Client: The target is a bacterial PD(D/E)XK endonuclease domain-containing protein: MEVIEPEAKSFLDLALDRGYKIEKCSREMSRKGIDFNMKGVYKARNKEVHMLVAVKRRKSPKPSKYLDRWIWIEFKGSGGVDGWIYGIAHFIAFERSHDYIVVSRKALLDYVNSSKGKIRWDLPFVATPREAKYRIYQNPKTRCQITQILSKDIIQLEGAQVWEK

The starting minibinder is: MELSEEELRELRREIERLEEEAARNGNEVTLKMRKELYAILESYGVDTMAFEASDFAPKRGIPDTLEDLKEFVRALFRFLRGEEE

Structure prediction before any mutation:
């Protein structure tokens, strides 16, 4: 069991520190993969701005260079339904060992669909998720479909932020 | 908070330099230029996440061309001034 440093903060804590208000998501939003409905700190004239955020939690409680370097993109979820990349979130927050990468879902989708995204849909699918680095793995039982891309390629997208825990 | 009219003019001038750079680049807006745009906006305290989630933001969120960049900028300034959509 690893002891977490006293200054490690959740995504919620980091958002509150930045002045965002957080509202509970409806059941419908939660079913669509939304974890937080953040209200923006926009100037106080006319409207609040609602920012729908999906948080992709890390799979291990202890630091991992591999998990910090490789980010999973889901094109199809269980049952072959559209993956979260096609969902309704405005932002995706990828949890890493010491931070979150917060990125526009639309910017990420545009990147992975472009020739600059490097994803080789033209090649045969790989046999395991770990091999799916800019390649496609499709689980034969669940029909989920994923790739992995470098976190540095996501961080360089316009508007991407790194929120340190 | 709200930018002053002076700050808005200064911000507009900095963005104009990026538009000129895109014009010299065959009207193509590179990833480097887009990152610079966001760095400029953040230096003025613009909440870019709130803008992107707002009703002002263009449906095509990525300005790849000078034309798209100009559309993005017009929408951004409407957002910053608090205009109705």
């Amino acid at each position: 069991m690893e002891v977490i440093e006293p200054e490690a903060k959740s995504f919620l804590d980091l958002a509150l520190d930045r002045g965002y208000k957080i509202e509970k998501c409806s059941r419908e939003m939660s079913r669509k993969g939304i974890d937080f409905n953040m209200k923006g700190v926009y100037k106080a004239r006319n409207k609040e701005v609602h920012m729908l955020v999906a948080v992709k939690r890390r799979k291990s409680p202890k630091p991992s260079k591999y998990l910090d370097r490789w980010i999973w993109i889901e094109f199809k979820g269980s049952g072959g339904v559209d993956g979260w990349i096609y969902g309704i979130a405005h932002f995706i927050a990828f949890e890493r060992s010491h931070d979150y990468i917060v990125v526009s879902r639309k910017a990420l989708l545009d990147y992975v669909n472009s020739s600059k995204g490097k994803i080789r849909w033209d090649l045969p699918f790989v046999a395991t998720p770990r091999e799916a680095k800019y390649r496609i793995y499709q689980n034969p039982k669940t029909r989920c479909q994923i790739t992995q891309i470098l976190s540095k390629d996501i961080i360089q997208l316009e508007g991407a932020q790194v929120w340190e825990k | 908070m709200e930018l002053s009219e002076e700050e808005l003019r200064e911000l507009r001038r900095e963005i104009e330099r990026l538009e000129e750079e895109a014009a010299r680049n065959g009207n193509e807006v590179t990833l480097k230029m887009r990152k610079e745009l966001y760095a400029i906006l953040e230096s003025y305290g613009v909440d870019t996440m709130a803008f992107e989630a707002s009703d002002f933001a263009p449906k095509r969120g990525i300005p790849d061309t000078l034309e798209d960049l100009k559309e993005f900028v017009r929408a951004l300034f409407r957002f910053l001034r608090g205009e109705e959509e």

Consultant: Every structure and outcome here comes from computation, not from measurement.

Client: In the first trial, do K32E and A50E strengthen binding? Binder K32 has no stable contact, and A50 rests on target V49.

Consultant: Yes, predicted binding strengthens, so this becomes the reference, the design to beat. E32 stays unengaged, while E50 meets target G40. Its longer reach may help, though neither substitution is tested alone.

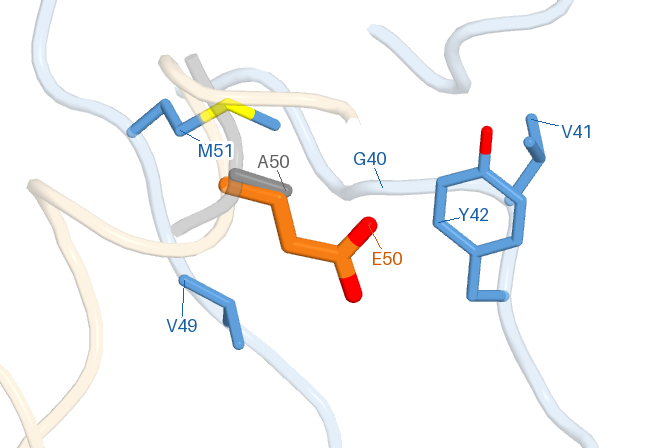
A50E near target G40 and V49, with the old side chain gray, the new one orange and target residues blue. In every panel, a dashed line is a polar contact in that particular model; the discussion ignores those that don't recur across predictions.

Client: With R34H and E50I, is binding tightened or loosened? R34 forms salt bridges with target D110 and E158; E50 touches target G40.

Consultant: Loosened, by the look of the prediction, and the variant cannot be placed reliably. Histidine, shorter and mostly neutral, probably replaces arginine poorly beside those acids.

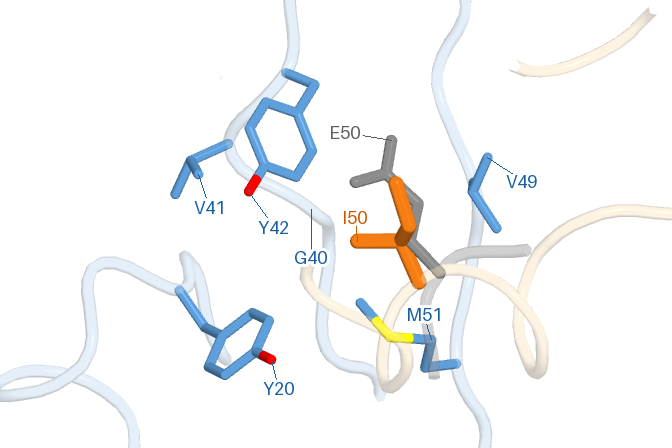
E50I overlaid on the reference pose, near target G40, Y42 and V49.

Client: Would P63I tighten or loosen the grip? This loop proline has no lasting target contact.

Consultant: Tighten it greatly, the model says, so it joins the reference. I63 lies against target E158 and hydrogen-bonds to it through the binder backbone. Proline lacks an amide hydrogen, so replacing it plausibly frees a donor. Binder E52 also gains contact with target F91 and S104.

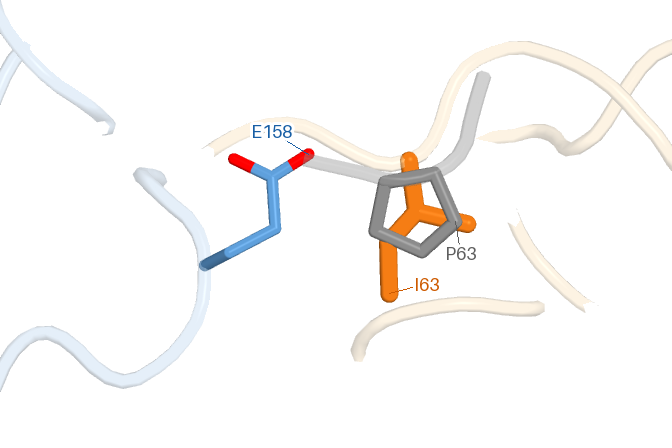
P63I beside target E158, with the old binder overlaid on the new pose.

Client: Imagine E50F with K59I. E50 now grazes target Y42, V49 and M51; K59 grazes target K106 and D110. How would affinity compare?

Consultant: Predicted affinity is far lower. F50 spreads across target G40, V41, Y42, V49 and M51, but I59 touches nothing steadily, and binder E52 loses target S104 and K106. The bulky ring may unseat its helix.

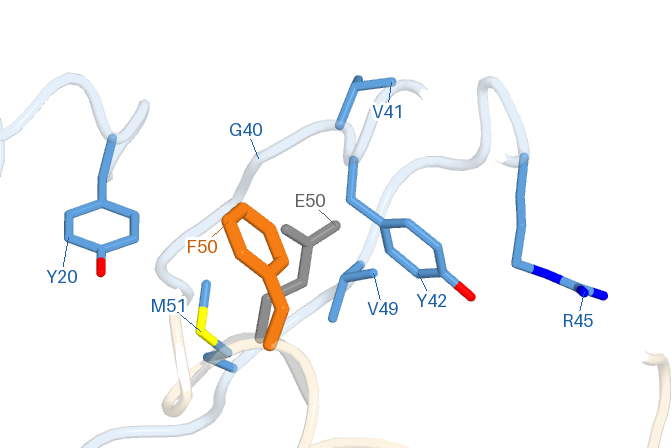
E50F among target G40, V41, Y42, V49 and M51.

Client: Does the M49T, A53T, G82Q variant bind less or more avidly? M49 contacts target F91, V102 and Q161, A53 contacts target M51 and H90, and G82 brushes target R45.

Consultant: Far less avidly in the model, with no dependable placement. Threonine is polar, branched and unfavorable in helices, so it may spoil the fit on this largely nonpolar patch.

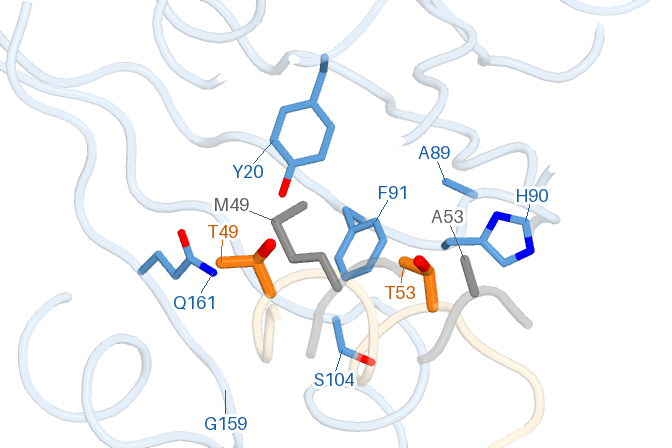
M49T and A53T overlaid on the reference pose, near target H90, F91 and Q161.

Client: Should D47A, P58R and K59D go into affinity maturation? D47 hydrogen-bonds to target Y20, P58's backbone bonds to target K106, and K59 skims target K106 and D110.

Consultant: No; they are predicted to undermine binding severely. R58 keeps the backbone bond, but A47 and D59 make no stable contact. Losing the Y20 bond or proline's stiffness could contribute.

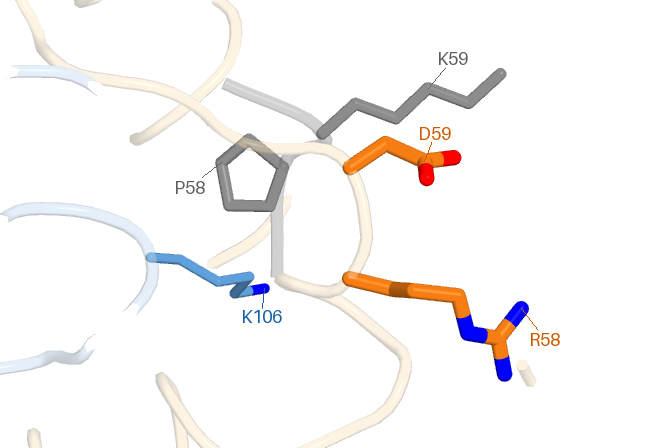
P58R and K59D near target K106, with the old binder overlaid on the new pose.

Client: Do E52Q, I63F and V73K strengthen binding? E52 touches target F91, hydrogen-bonds to S104 and pairs with K106. I63 holds target E158; V73 has no partner.

Consultant: No, predicted binding gets much weaker. Q52 retains only F91, F63 keeps both E158 interactions, and K73 stays unengaged. The lost polar contacts may matter, but so might lysine disturbing the binder's fold.

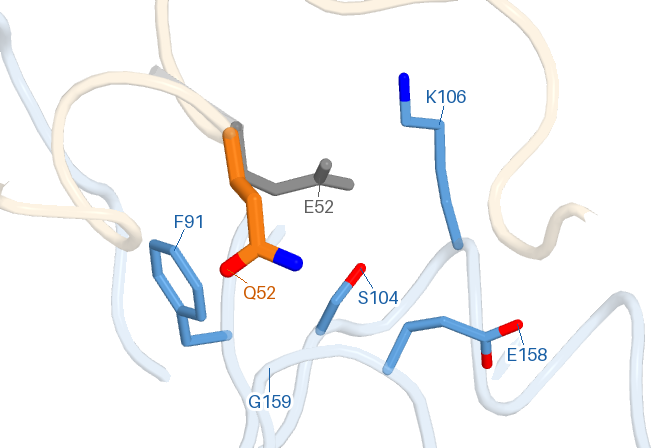
E52Q near target F91, S104 and K106.

Client: With L31I, R60K and D64N, is binding tightened or loosened? L31 leans on target Q156, R60 grazes target K106 and D110, and D64 pairs with target K116 but sits near acidic E158.

Consultant: Sharply loosened in the prediction, leaving the pose uncertain. These look conservative, but asparagine cannot form the K116 salt bridge, which is one possible cause.

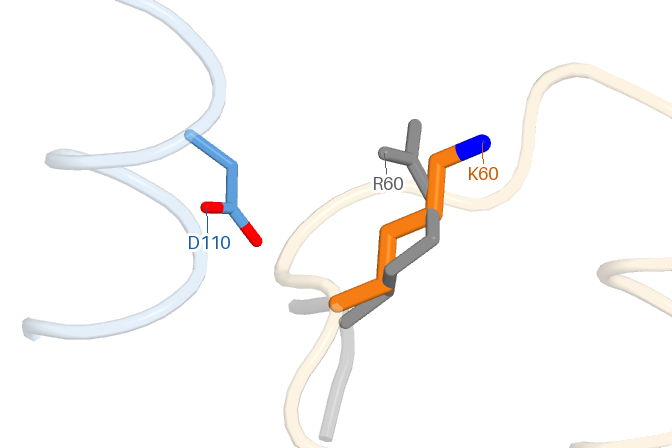
R60K overlaid on the reference pose, near target D110.

Client: Would L31E and G61A tighten or loosen the grip? L31 touches target Q156, and G61's backbone bonds to target D110.

Consultant: Loosen it, as modelled. Both contacts persist and A61 adds target K106 and A107, yet binder I62 loses A107 and I63 loses packing against target E158. Even a methyl group may nudge this loop aside.

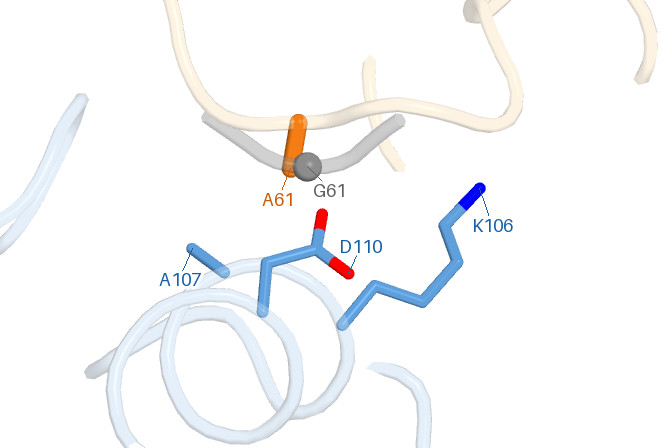
G61A beside target K106, A107 and D110.

Client: Imagine F79Q with G82E. F79 has no steady target contact in the reference, and G82 brushes target R45. How would affinity compare?

Consultant: Expected affinity is far lower, and no trustworthy pose emerges. The contacts don't explain this; perhaps F79 supports the binder's own core.

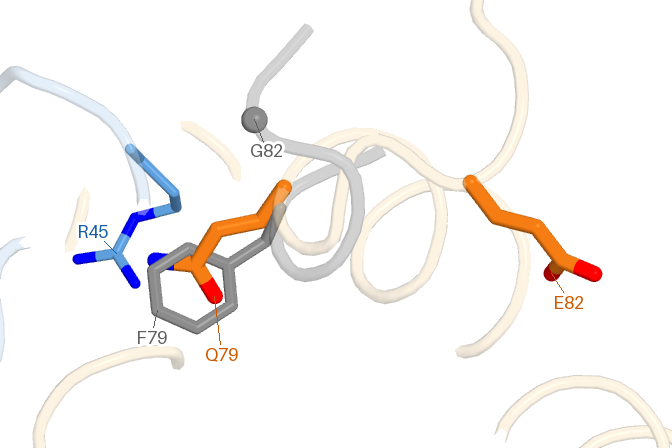
F79Q and G82E overlaid on the reference pose, near target R45.

Client: Does the L31F, T48R variant bind less or more avidly? L31 meets target Q156; T48 only skims target Q161.

Consultant: Much less avidly, by prediction. F31 keeps Q156 and R48 bonds to target G159's backbone, but binder M49 loses target V102 and E52 loses its bond to target S104. The added bulk may displace their helix.

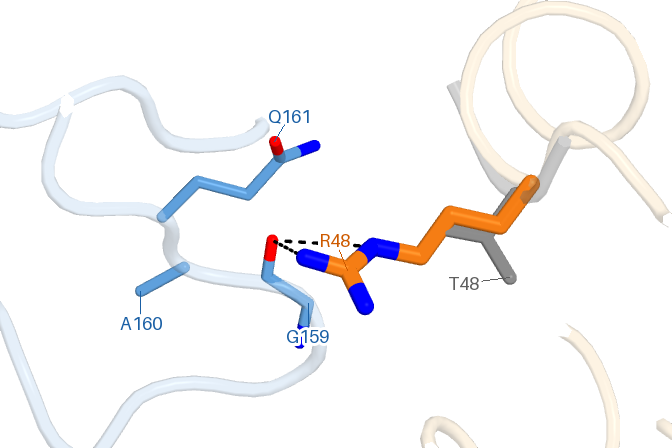
T48R near target G159 and Q161.

Client: Should L31H, P58Y and I63Y go into maturation? The current residues engage target Q156, K106 and E158, respectively.

Consultant: No; they seem to undermine modelled binding badly. H31 bonds to Q156's backbone and touches target L157, and Y58 keeps its backbone bond. But Y63 loses E158, while binder G61 and I62 lose target D110 and A107, suggesting a dislodged loop.

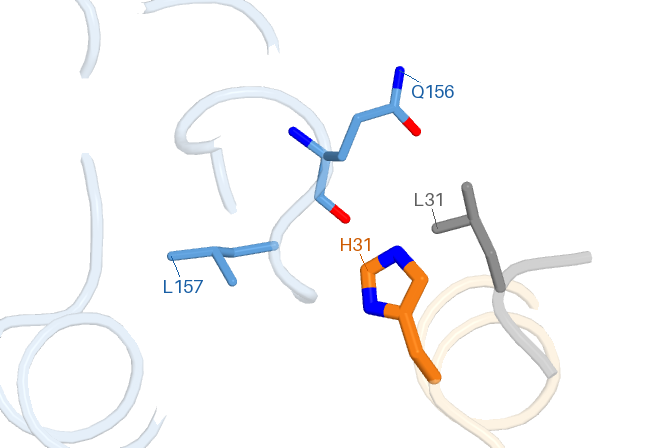
L31H beside target Q156 and L157.

Client: Do D47L and T48V strengthen binding? D47 rests against and hydrogen-bonds to target Y20; T48 grazes target Q161.

Consultant: No, computed binding gets far weaker. L47 hardly reaches Y20, V48 has no partner, and binder E52 loses target S104 and K106. As with alanine, the nonpolar replacement at 47 cannot accept tyrosine's hydrogen bond, a likely cost.

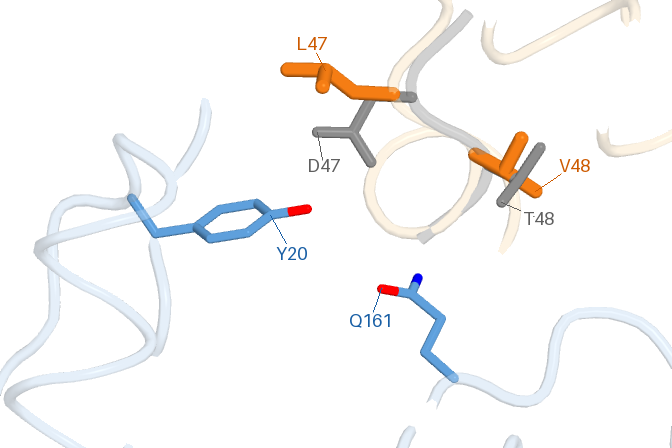
D47L and T48V near target Y20 and Q161.

Client: With Y38F and E52M, is binding tightened or loosened? Y38 lies on target E158 and G159; E52 engages target F91, S104 and K106.

Consultant: Tightened, the prediction suggests, and both enter the reference. F38 keeps its contacts without the hydroxyl, while M52 only brushes target F91, S104 and E158. Binder E50, A53 and S54 gain target Y42, F91 and V49, respectively, so the helix may settle better. E52's polar bonds appear dispensable, so their loss is a doubtful explanation for earlier declines.

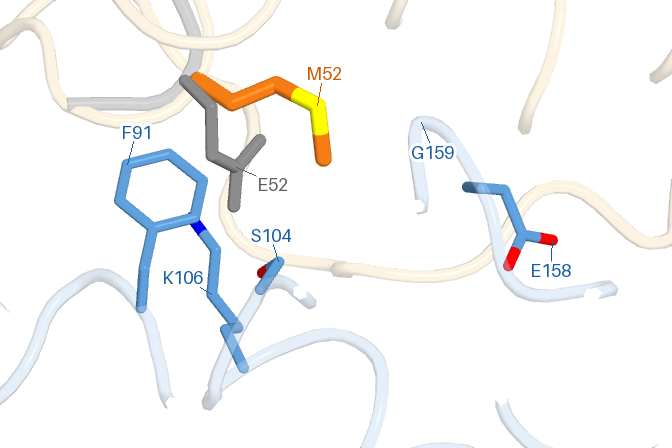
E52M near target F91, S104, K106 and E158.

Client: Would A57I and P58E tighten or loosen the grip? A57 grazes target K106, and P58's backbone bonds to it.

Consultant: Loosen it greatly, in the model. Neither new residue holds a contact, despite glutamate's charge suiting lysine, and binder G61 loses its bond to target D110. Loop shape probably matters more than charge here.

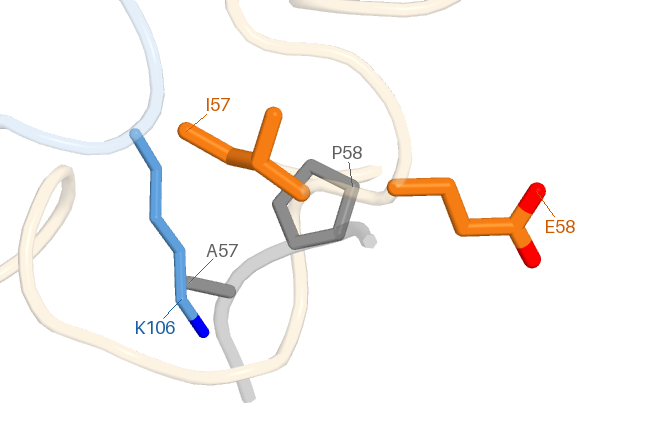
A57I and P58E near target K106.

Client: Imagine R34A with G61K. R34 pairs with target E158 and bonds to Q156's backbone, though near the like charge of K116. G61's backbone bonds to target D110. How would affinity compare?

Consultant: Predicted affinity is far lower, and the pose shifts. A34 scarcely reaches E158. K61 keeps the D110 bond and presses on target K106 and A107, while binder P58 loses K106. A missing salt bridge and a crowded loop are both plausible causes.

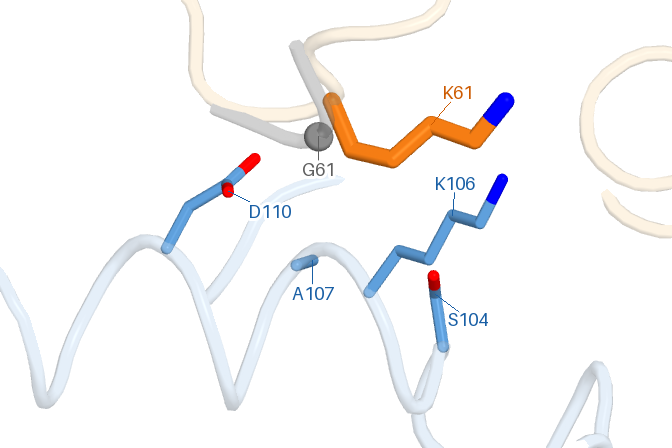
G61K among target K106, A107 and D110.

Client: Does the E42K, D55S, A75G variant bind less or more avidly? Binder E42 and A75 lack stable contacts; D55 forms a salt bridge with target K47.

Consultant: More avidly, as predicted, so all three are kept. The salt bridge disappears and none of the new residues holds the target, so the contacts don't explain the gain.

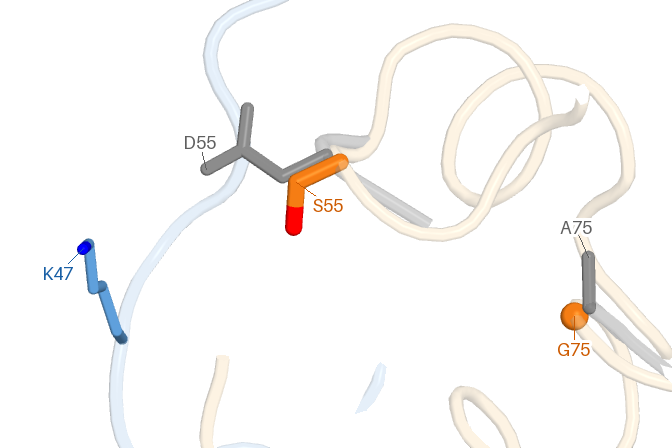
D55S and A75G, shown with target K47.

Client: Which design is best overall?

Consultant: That last one, carrying K32E, Y38F, E42K, A50E, E52M, D55S, P63I and A75G. Its predicted binding is far stronger than the start's, with a confidently modelled interface: MELSEEELRELRREIERLEEEAARNGNEVTLEMRKELFAILKSYGVDTMEFMASSFAPKRGIIDTLEDLKEFVRGLFRFLRGEEE

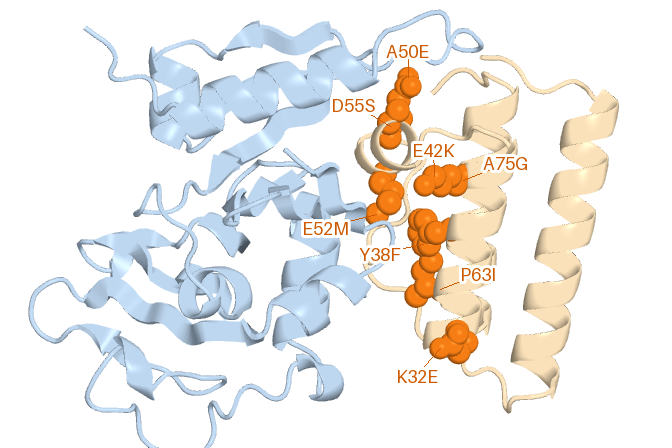
The final complex, with the target pale blue, the binder pale orange and changed side chains as orange spheres.

Client: What does this target want from a binder?

Consultant: The predictions favor surrounding target E158 with arginine at binder position 34, an aromatic ring at 38 and isoleucine at 63, whose backbone is free to bond. Only P63I has its benefit isolated. They favor keeping that loop's P58, G61, I62 and D64 against target K106, D110, A107 and K116, respectively.

On the target's nonpolar patch around M51, F91 and V102, they favor flexible, hydrophobic M49 and small A53. Nearby, binder D47 bonds to target Y20, E50 bonds to target Y42's backbone, and L31 rests on target Q156. Binder F79 and L80 also meet Y42, and E85 pairs with target R45 and K47.

They disfavor shortening R34, adding a side chain at 61, and nonpolar residues at 47 or bulky hydrophobic ones at 50, although each was tried only alongside other substitutions. Extra contacts at one position seem of little use when they pull its neighbors off the target.